# Reshaping a nanobody against a Streptomyces SseB domain protein

The target was an SseB protein N-terminal domain-containing protein from Streptomyces: MTTSSQTFLPAFTAPDPGRASEQAPVFEALMALAAEFAELPRPYIVVQTTGCWFTVQLMHPSHFEAWREALGLPADLVDLVAGGSSVWLASSDRFRGVRFELTGHGVPLTVEQASAPRVADESLVVAA

The starting binder was a 122-residue nanobody: QLQLVESGGGLVQPGGSLRLSCEASGFTVSDYVNGWYRQAPGKQRELVAFIVSDRLAFYADSVKGRFTISRDNAKNTVYLQMNSLRPEDTAIYYCATAEDDPDDYYEVDIYWGKGTPVTVSS

This is the structural model for those sequences.
């Protein structure tokens, strides 16, 4: 039986996102990561919906540095990434065969924030 | 109370060197991210360099290879070594330290010193 859609482009169908089981290696890697680096600062982790990979996000650059050193990621390959009103540190590698990105947030603010009139002296009195 | 005091600025000829110092009190510099910013007349303040650890520091493209940020933890002081200075480096240089925003832990507040002027002119 020929379902003829040859004279019309087919109606757009929902993309096939793949199978849930395709993420199994990510969860196995994450279990190993948590066990191996149990004493490091707790990250925010996101399992990505496209591909089999994850992010490890630290909210402070010093926490990023602790993870970077433990994972053996080269310091000279850390990128400084800018987006919107913020800047963050980024480095990528594989763990147990699974791709991941390590990010460090809380990097000094962009020029825009530093130039705001209220940032002058009043913001600088943010004593401890 | 938290304070940052810059020193070491001045007048220097092109190709010369200066070392800026930022002495901190009220906190330990190695517990924080420290940086140097600069503001030239008529321009916005821009990041020059920041240091996360003794092994991890970052630089603006315009100063990479010429400037070095460092810390001396015994003196609680952050340095900026400026070599091969150019007239374009003329600016007021500010020491900065990032602190967490207690109302939004994804955001940080930047602490500023008063600035130290640097003039590069023949």
């Amino acid at each position: 039986m020929t379902t003829s859609s040859q004279t019309f482009l087919p109606a757009f169908t929902a993309p096939d996102p793949g199978r849930a089981s395709e993420q199994a290696p990510v969860f196995e890697a994450l279990m190993a990561l948590a066990a191996e680096f149990a004493e490091l600062p707790r990250p925010y982790i996101v399992v990505q919906t496209t591909g089999c990979w994850f992010t490890v996000q630290l909210m402070h650059p010093s926490h990023f540095e602790a993870w970077r050193e433990a994972l053996g990621l080269p310091a000279d390959l850390v990128d400084l990434v800018a987006g919107g009103s913020s800047v963050w540190l980024a480095s990528s590698d594989r763990f147990r065969g699974v791709r991941f990105e390590l990010t460090g947030h809380g990097v000094p603010l962009t020029v825009e924030q530093a130039s705001a009139p209220r940032v002058a002296d009043e913001s600088l009195v943010v004593a401890a | 109370q938290l304070q940052l005091v810059e020193s070491g600025g001045g007048l220097v000829q092109p190709g010369g060197s200066l070392r800026l110092s930022c002495e901190a009190s009220g906190f330990t510099v190695s517990d924080y991210v420290n940086g140097w910013y600069r503001q030239a007349p008529g321009k916005q303040r821009e990041l020059v360099a920041f240091i996360v650890s003794d092994r991890l520091a970052f630089y603006a493209d315009s100063v990479k290879g010429r400037f070095t940020i460092s810390r001396d933890n015994a003196k609680n002081t952050v340095y900026l070594q400026m070599n091969s200075l150019r007239p374009e480096d003329t600016a007021i240089y500010y020491c900065a330290t990032a602190e967490d925003d207690p109302d939004d832990y994804y955001e940080v507040d930047i602490y500023w010193g008063k600035g130290t002027p640097v003039t590069v002119s023949s």

The site considered here included the target's Met59 and His60, a helical stretch from Pro61 to Glu69, strand residues Leu80 and Leu89, and a loop from His105 to Gln113. Numbering is sequential along each chain and follows no antibody scheme.

All structures, and all effects on binding, were computed rather than measured. Each candidate was built from and compared with the template, meaning the best design up to that point. The first template, the starting nanobody, could not be placed on the target reliably.

## CDR2 and its partner loops

Next to the template, the Leu56→Phe candidate was predicted to bind worse. This CDR2 replacement put an aromatic ring where a smaller, branched side chain had been. Neither design had a dependable pose, so contacts could not explain the loss.

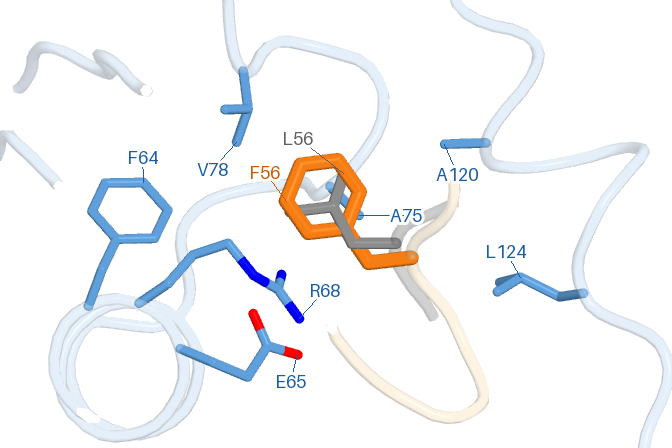
Leu56→Phe near target Phe64, Glu65, Ala75 and Val78, with the old binder laid onto the new pose (old side chain gray, new one orange, target residues blue). Throughout, dashed lines are the polar contacts of just the one model drawn; the text follows the consensus of the predictions, so the two can differ.

Ser53→Asp, also in CDR2, was evaluated as a weaker predicted binder than the template. A small neutral side chain became a negatively charged one, but the binding mode remained unresolved, and Ser53 stayed.

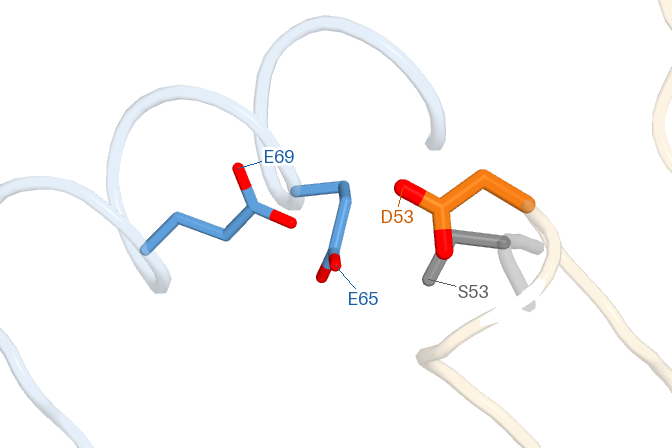
Ser53→Asp beside target Glu65 and Glu69.

Following Phe58→Leu/Asp104→Asn/Val108→Ile, the nanobody was expected to bind more tightly, and a well-defined pose emerged. In CDR2, Leu58 nestled against target Val78, Leu80 and Leu89, a nonpolar patch suited to an aliphatic side chain. In CDR3, Ile108 lay against target Gly106, while Asn104 shed a negative charge without making a lasting contact. No single replacement could be credited, and all three entered the new template.

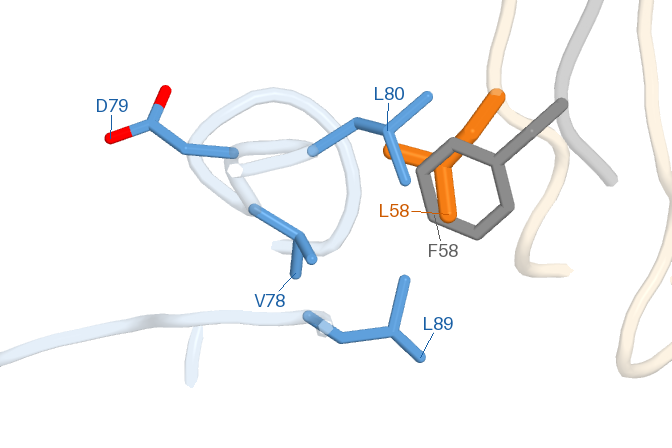
Phe58→Leu with target Val78, Asp79, Leu80 and Leu89.

Checked in silico, Ser53→Gly/Tyr59→Phe/Ile110→Leu looked like a downgrade. In the template, Ser53 hydrogen-bonded to target Glu65, Tyr59 grazed target Leu80, and Ile110 of CDR3 rested on target Pro108. The candidate had no reliable pose. Losing the serine hydroxyl may have contributed, although the other replacements could not be excluded.

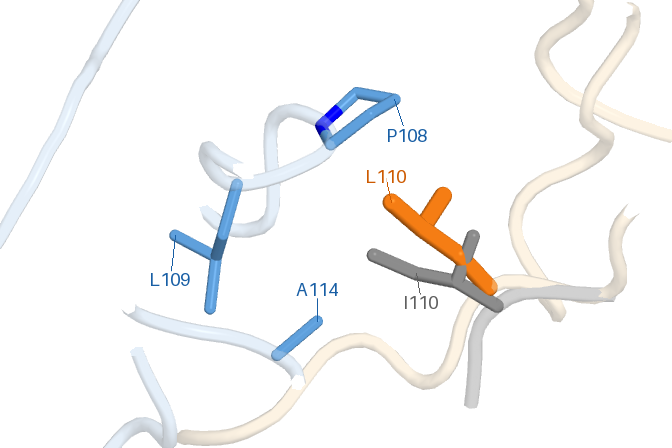
Ile110→Leu near target Pro108, Leu109 and Ala114, with the candidate laid onto the template's pose.

## Facing the target's helix and strands

With Val33→Ile/Phe50→Val/Ile110→Val, predicted binding went down. Val33 of CDR1 had only brushed target Pro61, whereas Phe50 of CDR2 had bridged target Leu80 and Val107, and Ile110 had met target Pro108. The pose became uncertain, perhaps because two nonpolar side chains had shrunk and could no longer reach their partners.

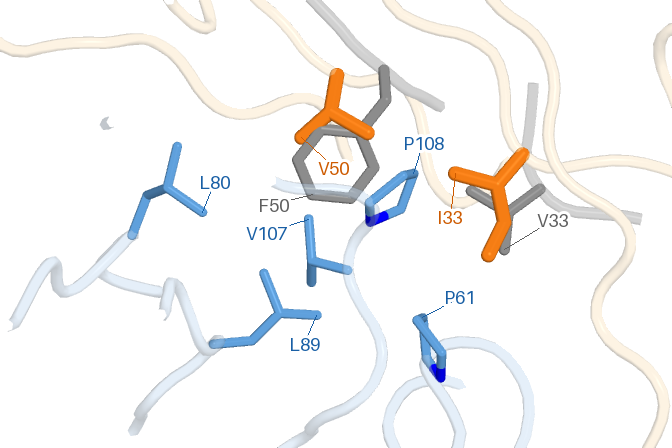
Phe50→Val and Val33→Ile with target Pro61, Leu80, Leu89, Val107 and Pro108.

Compared with the template, Val33→Glu/Val52→Tyr/Ile110→Gln was predicted to bind far worse. Val52 of CDR2 had fitted against target Pro61 and Glu65, where a tyrosine may have been too large. The other replacements put polar groups at positions that had faced the nonpolar rings of target Pro61 and Pro108. Either problem could explain why the candidate found no settled position.

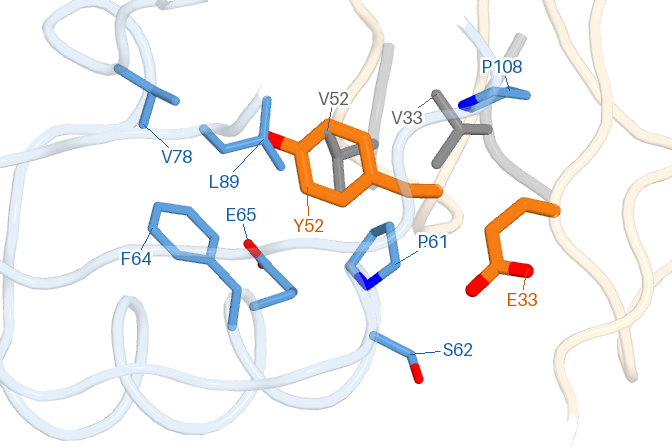
Val52→Tyr and Val33→Glu with target Pro61, Ser62, Phe64 and Glu65.

Evaluation of Phe50→Tyr predicted weaker binding than the template's. Adding just a hydroxyl to the ring that had contacted target Leu80 and Val107 left the pose in doubt. A buried hydroxyl needs both room and a hydrogen-bond partner, and this nonpolar surface may not have supplied them.

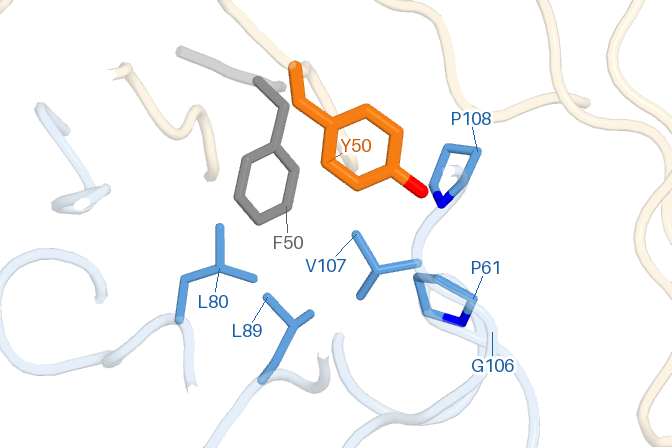
Phe50→Tyr among target Pro61, Leu80, Leu89 and Val107.

After Leu58→His, the nanobody was expected to bind far less tightly. Leucine had sat against target Val78, Leu80 and Leu89, whereas the histidine candidate could not be placed with confidence. A flat, polar imidazole probably matched that greasy patch poorly. The template kept Leu58.

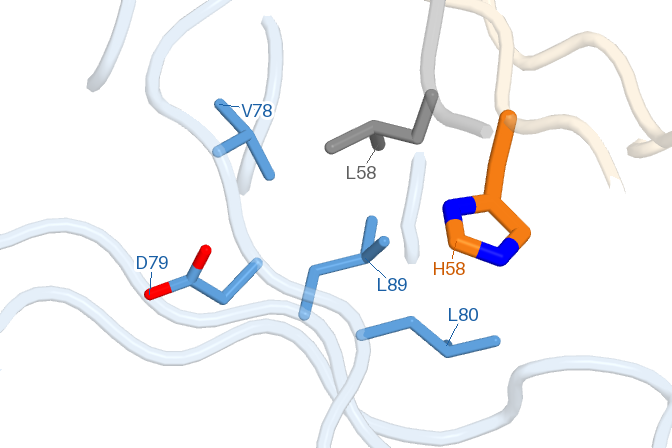
Leu58→His with target Val78, Asp79, Leu80 and Leu89.

## CDR3 and the target's loops

In silico, Asp109→Asn looked like an upgrade, and it was carried into the template. Neither side chain at this CDR3 position held a steady contact with the target, although nearby binder Tyr106 gained one with target Ala120. The benefit was presumably indirect: removing a negative charge at nearly constant size may have changed the loop's electrostatics or the way it settled.

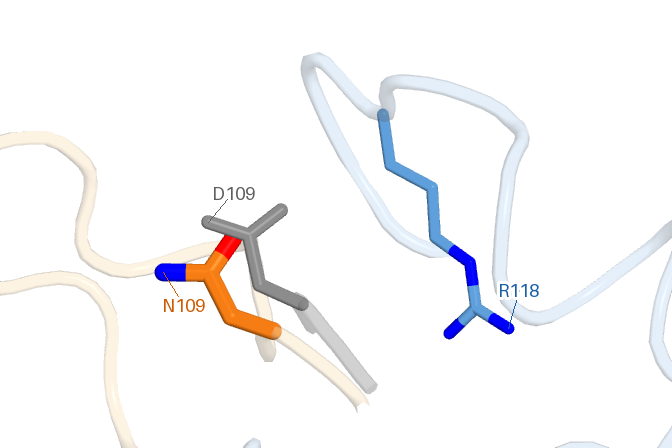
Asp109→Asn with target Arg118.

For Asp100→Leu/Tyr105→Gln/Tyr106→Phe, computed binding fell steeply. Asp100 had hydrogen-bonded to target His60 and His63. Tyr105 had leaned on target Met59, bonded to the backbone of target Arg42, and made a backbone hydrogen bond with target His60. Tyr106 had touched target Met59 and Ala120. No trustworthy pose survived. A leucine side chain cannot supply aspartate's hydrogen bonds, but the loss could not be assigned to one replacement.

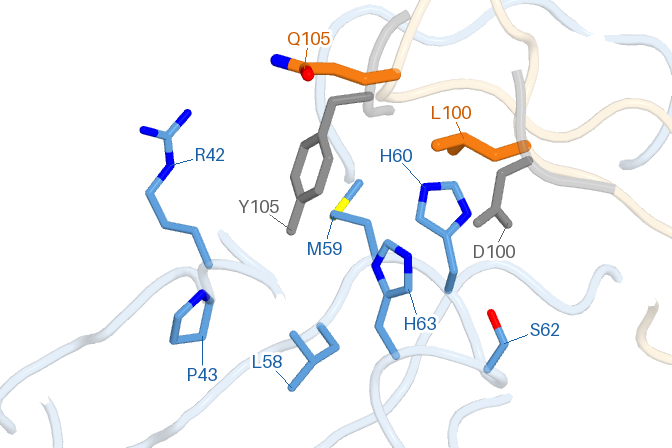
Asp100→Leu and Tyr105→Gln near target Arg42, Met59, His60 and His63, with the candidate laid onto the template's pose.

Set beside the template, Asp100→Ser/Tyr106→Glu/Ile108→Trp was modelled as binding worse. The tryptophan kept isoleucine's contacts with target His60 and Gly106, spread onto Pro61, Val107 and Pro108, and hydrogen-bonded to the Gly106 backbone. However, Ser100 merely skimmed target His60, and Glu106 had no stable partner.

The pose also shifted. Binder Leu47 reached target Leu109, but binder Leu58 left target Leu80, binder Trp112 left target Val111, and binder Tyr105 lost its backbone bond with target His60. The extra contacts around the larger side chain apparently did not repay these losses.

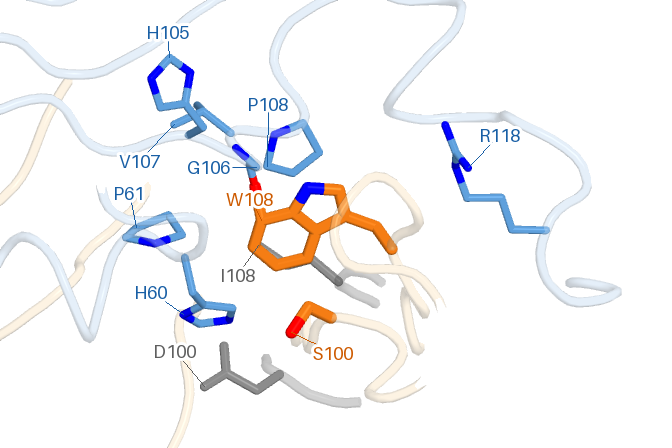
Ile108→Trp and Asp100→Ser with target His60, Pro61, Gly106, Val107 and Pro108.

When evaluated, Tyr106→Arg gave weaker predicted binding than the template. Tyrosine had lain against target Met59 and Ala120, while arginine found no consistent partner. As the pose moved, binder Leu47 gained target Leu109, binder Trp112 traded target Val111 for Ala114, and binder Val33 lost target Pro61. Together with the glutamate result, this suggested that a ring suited the methionine surface better than a charge of either sign.

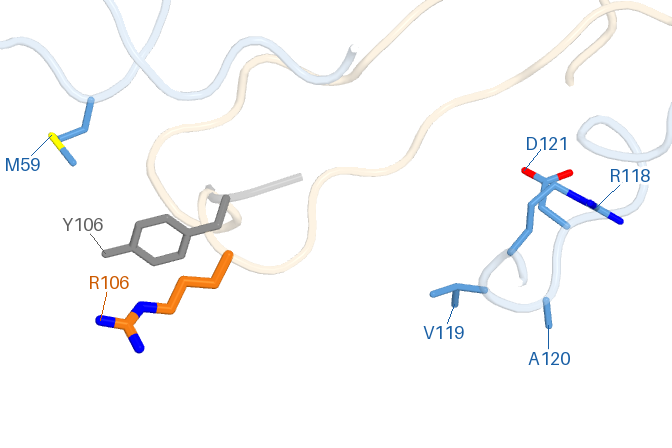
Tyr106→Arg with target Met59, Arg118, Ala120 and Asp121.

## Across the CDR2 and CDR3 surface

Following Phe50→Tyr/Asp100→Gln/Asn104→Trp, binding was expected to be far weaker. In this template, Phe50 contacted target Leu80, Leu89 and Val107, Asp100 bonded to target His60 and His63, and Asn104 had no regular partner. The candidate's placement was unreliable. Tyr50 had been unfavorable alone in an earlier template and probably contributed, but the effects of the other two replacements could not be separated.

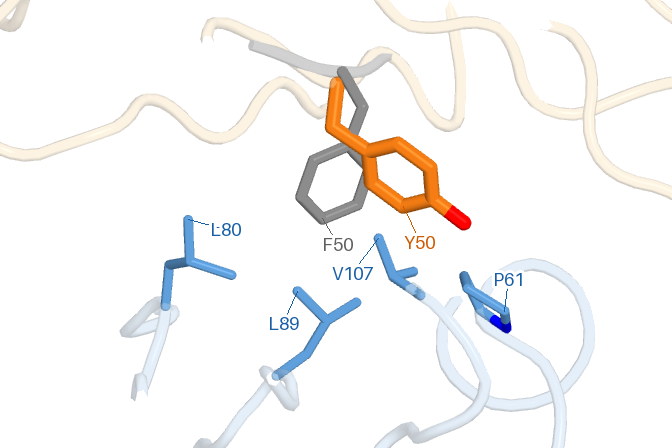
Phe50→Tyr near target Pro61, Leu80, Leu89 and Val107, with the candidate laid onto the template's pose.

The computational check of Leu56→Val pointed to a large downgrade. Leu56 had reached target Phe64, Glu65, Ala75 and Val78, and with valine the pose was no longer well defined. Valine is shorter and branches closer to the backbone. Since the larger phenylalanine had also fared worse in the starting design, shape seemed to matter here beyond hydrophobicity alone.

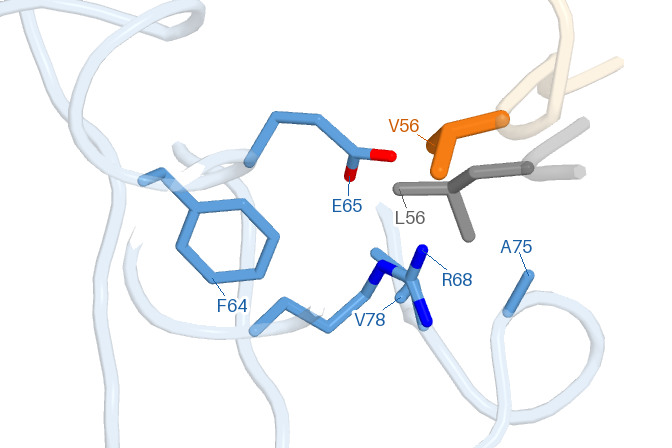
Leu56→Val with target Phe64, Glu65, Arg68, Ala75 and Val78.

With Ala98→Leu, predicted binding rose sharply, and the replacement was kept. Alanine, near the start of CDR3, had made no persistent contact, whereas leucine reached target Val107. In the binder's framework, Tyr37 gained packing against target Pro108, and Leu47 against target Val87 and Leu109. Packing was lost between binder Arg45 and target Val111, and between binder Tyr106 and target Ala120. The longer side chain plausibly filled a nonpolar gap and helped seat the target loop against the framework.

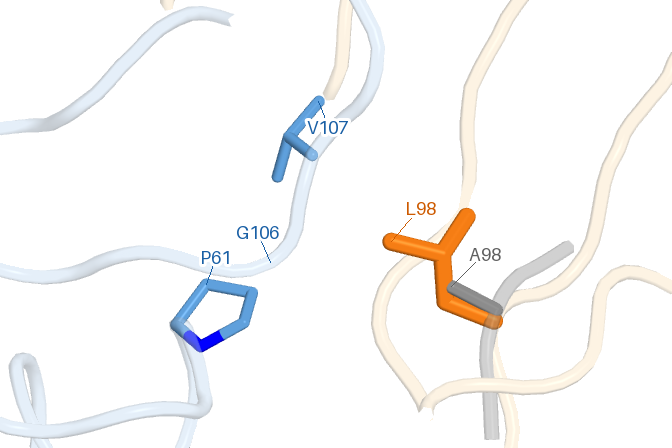
Ala98→Leu with target Pro61, Gly106 and Val107.

## The whole interface

The best design carried Phe58→Leu/Ala98→Leu/Asp104→Asn/Val108→Ile/Asp109→Asn. It had a confidently modelled interface and was predicted to bind far better than the starting nanobody.

Its sequence was: QLQLVESGGGLVQPGGSLRLSCEASGFTVSDYVNGWYRQAPGKQRELVAFIVSDRLALYADSVKGRFTISRDNAKNTVYLQMNSLRPEDTAIYYCATLEDDPDNYYEINIYWGKGTPVTVSS

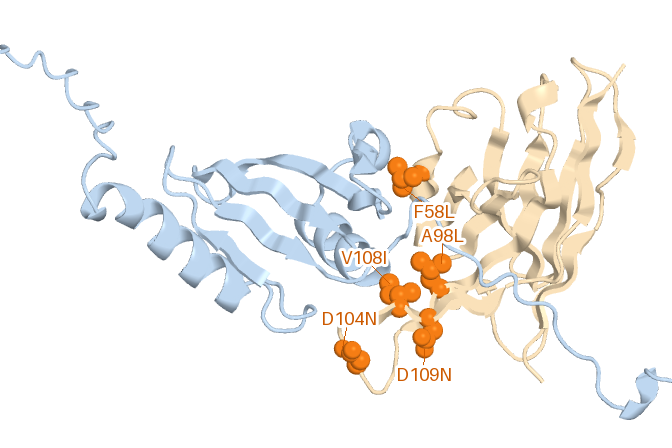
The final complex, with the target pale blue, the binder pale orange, and side chains that differ from the start as orange spheres.

The predictions favored closely fitted nonpolar side chains at the center of the interface: binder Leu56 by target Phe64 and Val78, Leu58 and Phe50 over target Leu80 and Leu89, and Leu98 on target Val107. Binder Val52, Ile108 and Ile110 extended this packing, although none was tested alone.

Around that center, the favored design kept hydrogen bonds from Ser53 to target Glu65 and from Asp100 to target His60, along with aromatic Tyr105 and Tyr106 near target His60 and Met59. Of these, only Tyr106 was replaced alone in a well-placed template. Framework Tyr37, Arg45 and Leu47, which were never varied, hydrogen-bonded to the backbone of the target loop.

The predictions argued against polar groups at binder positions 50 and 58, a shorter or bulkier side chain at 56, and a charge at 106 or a negative one at 53. They favored neutral asparagine over aspartate at 109, and at 98 a nonpolar side chain long enough to reach the target.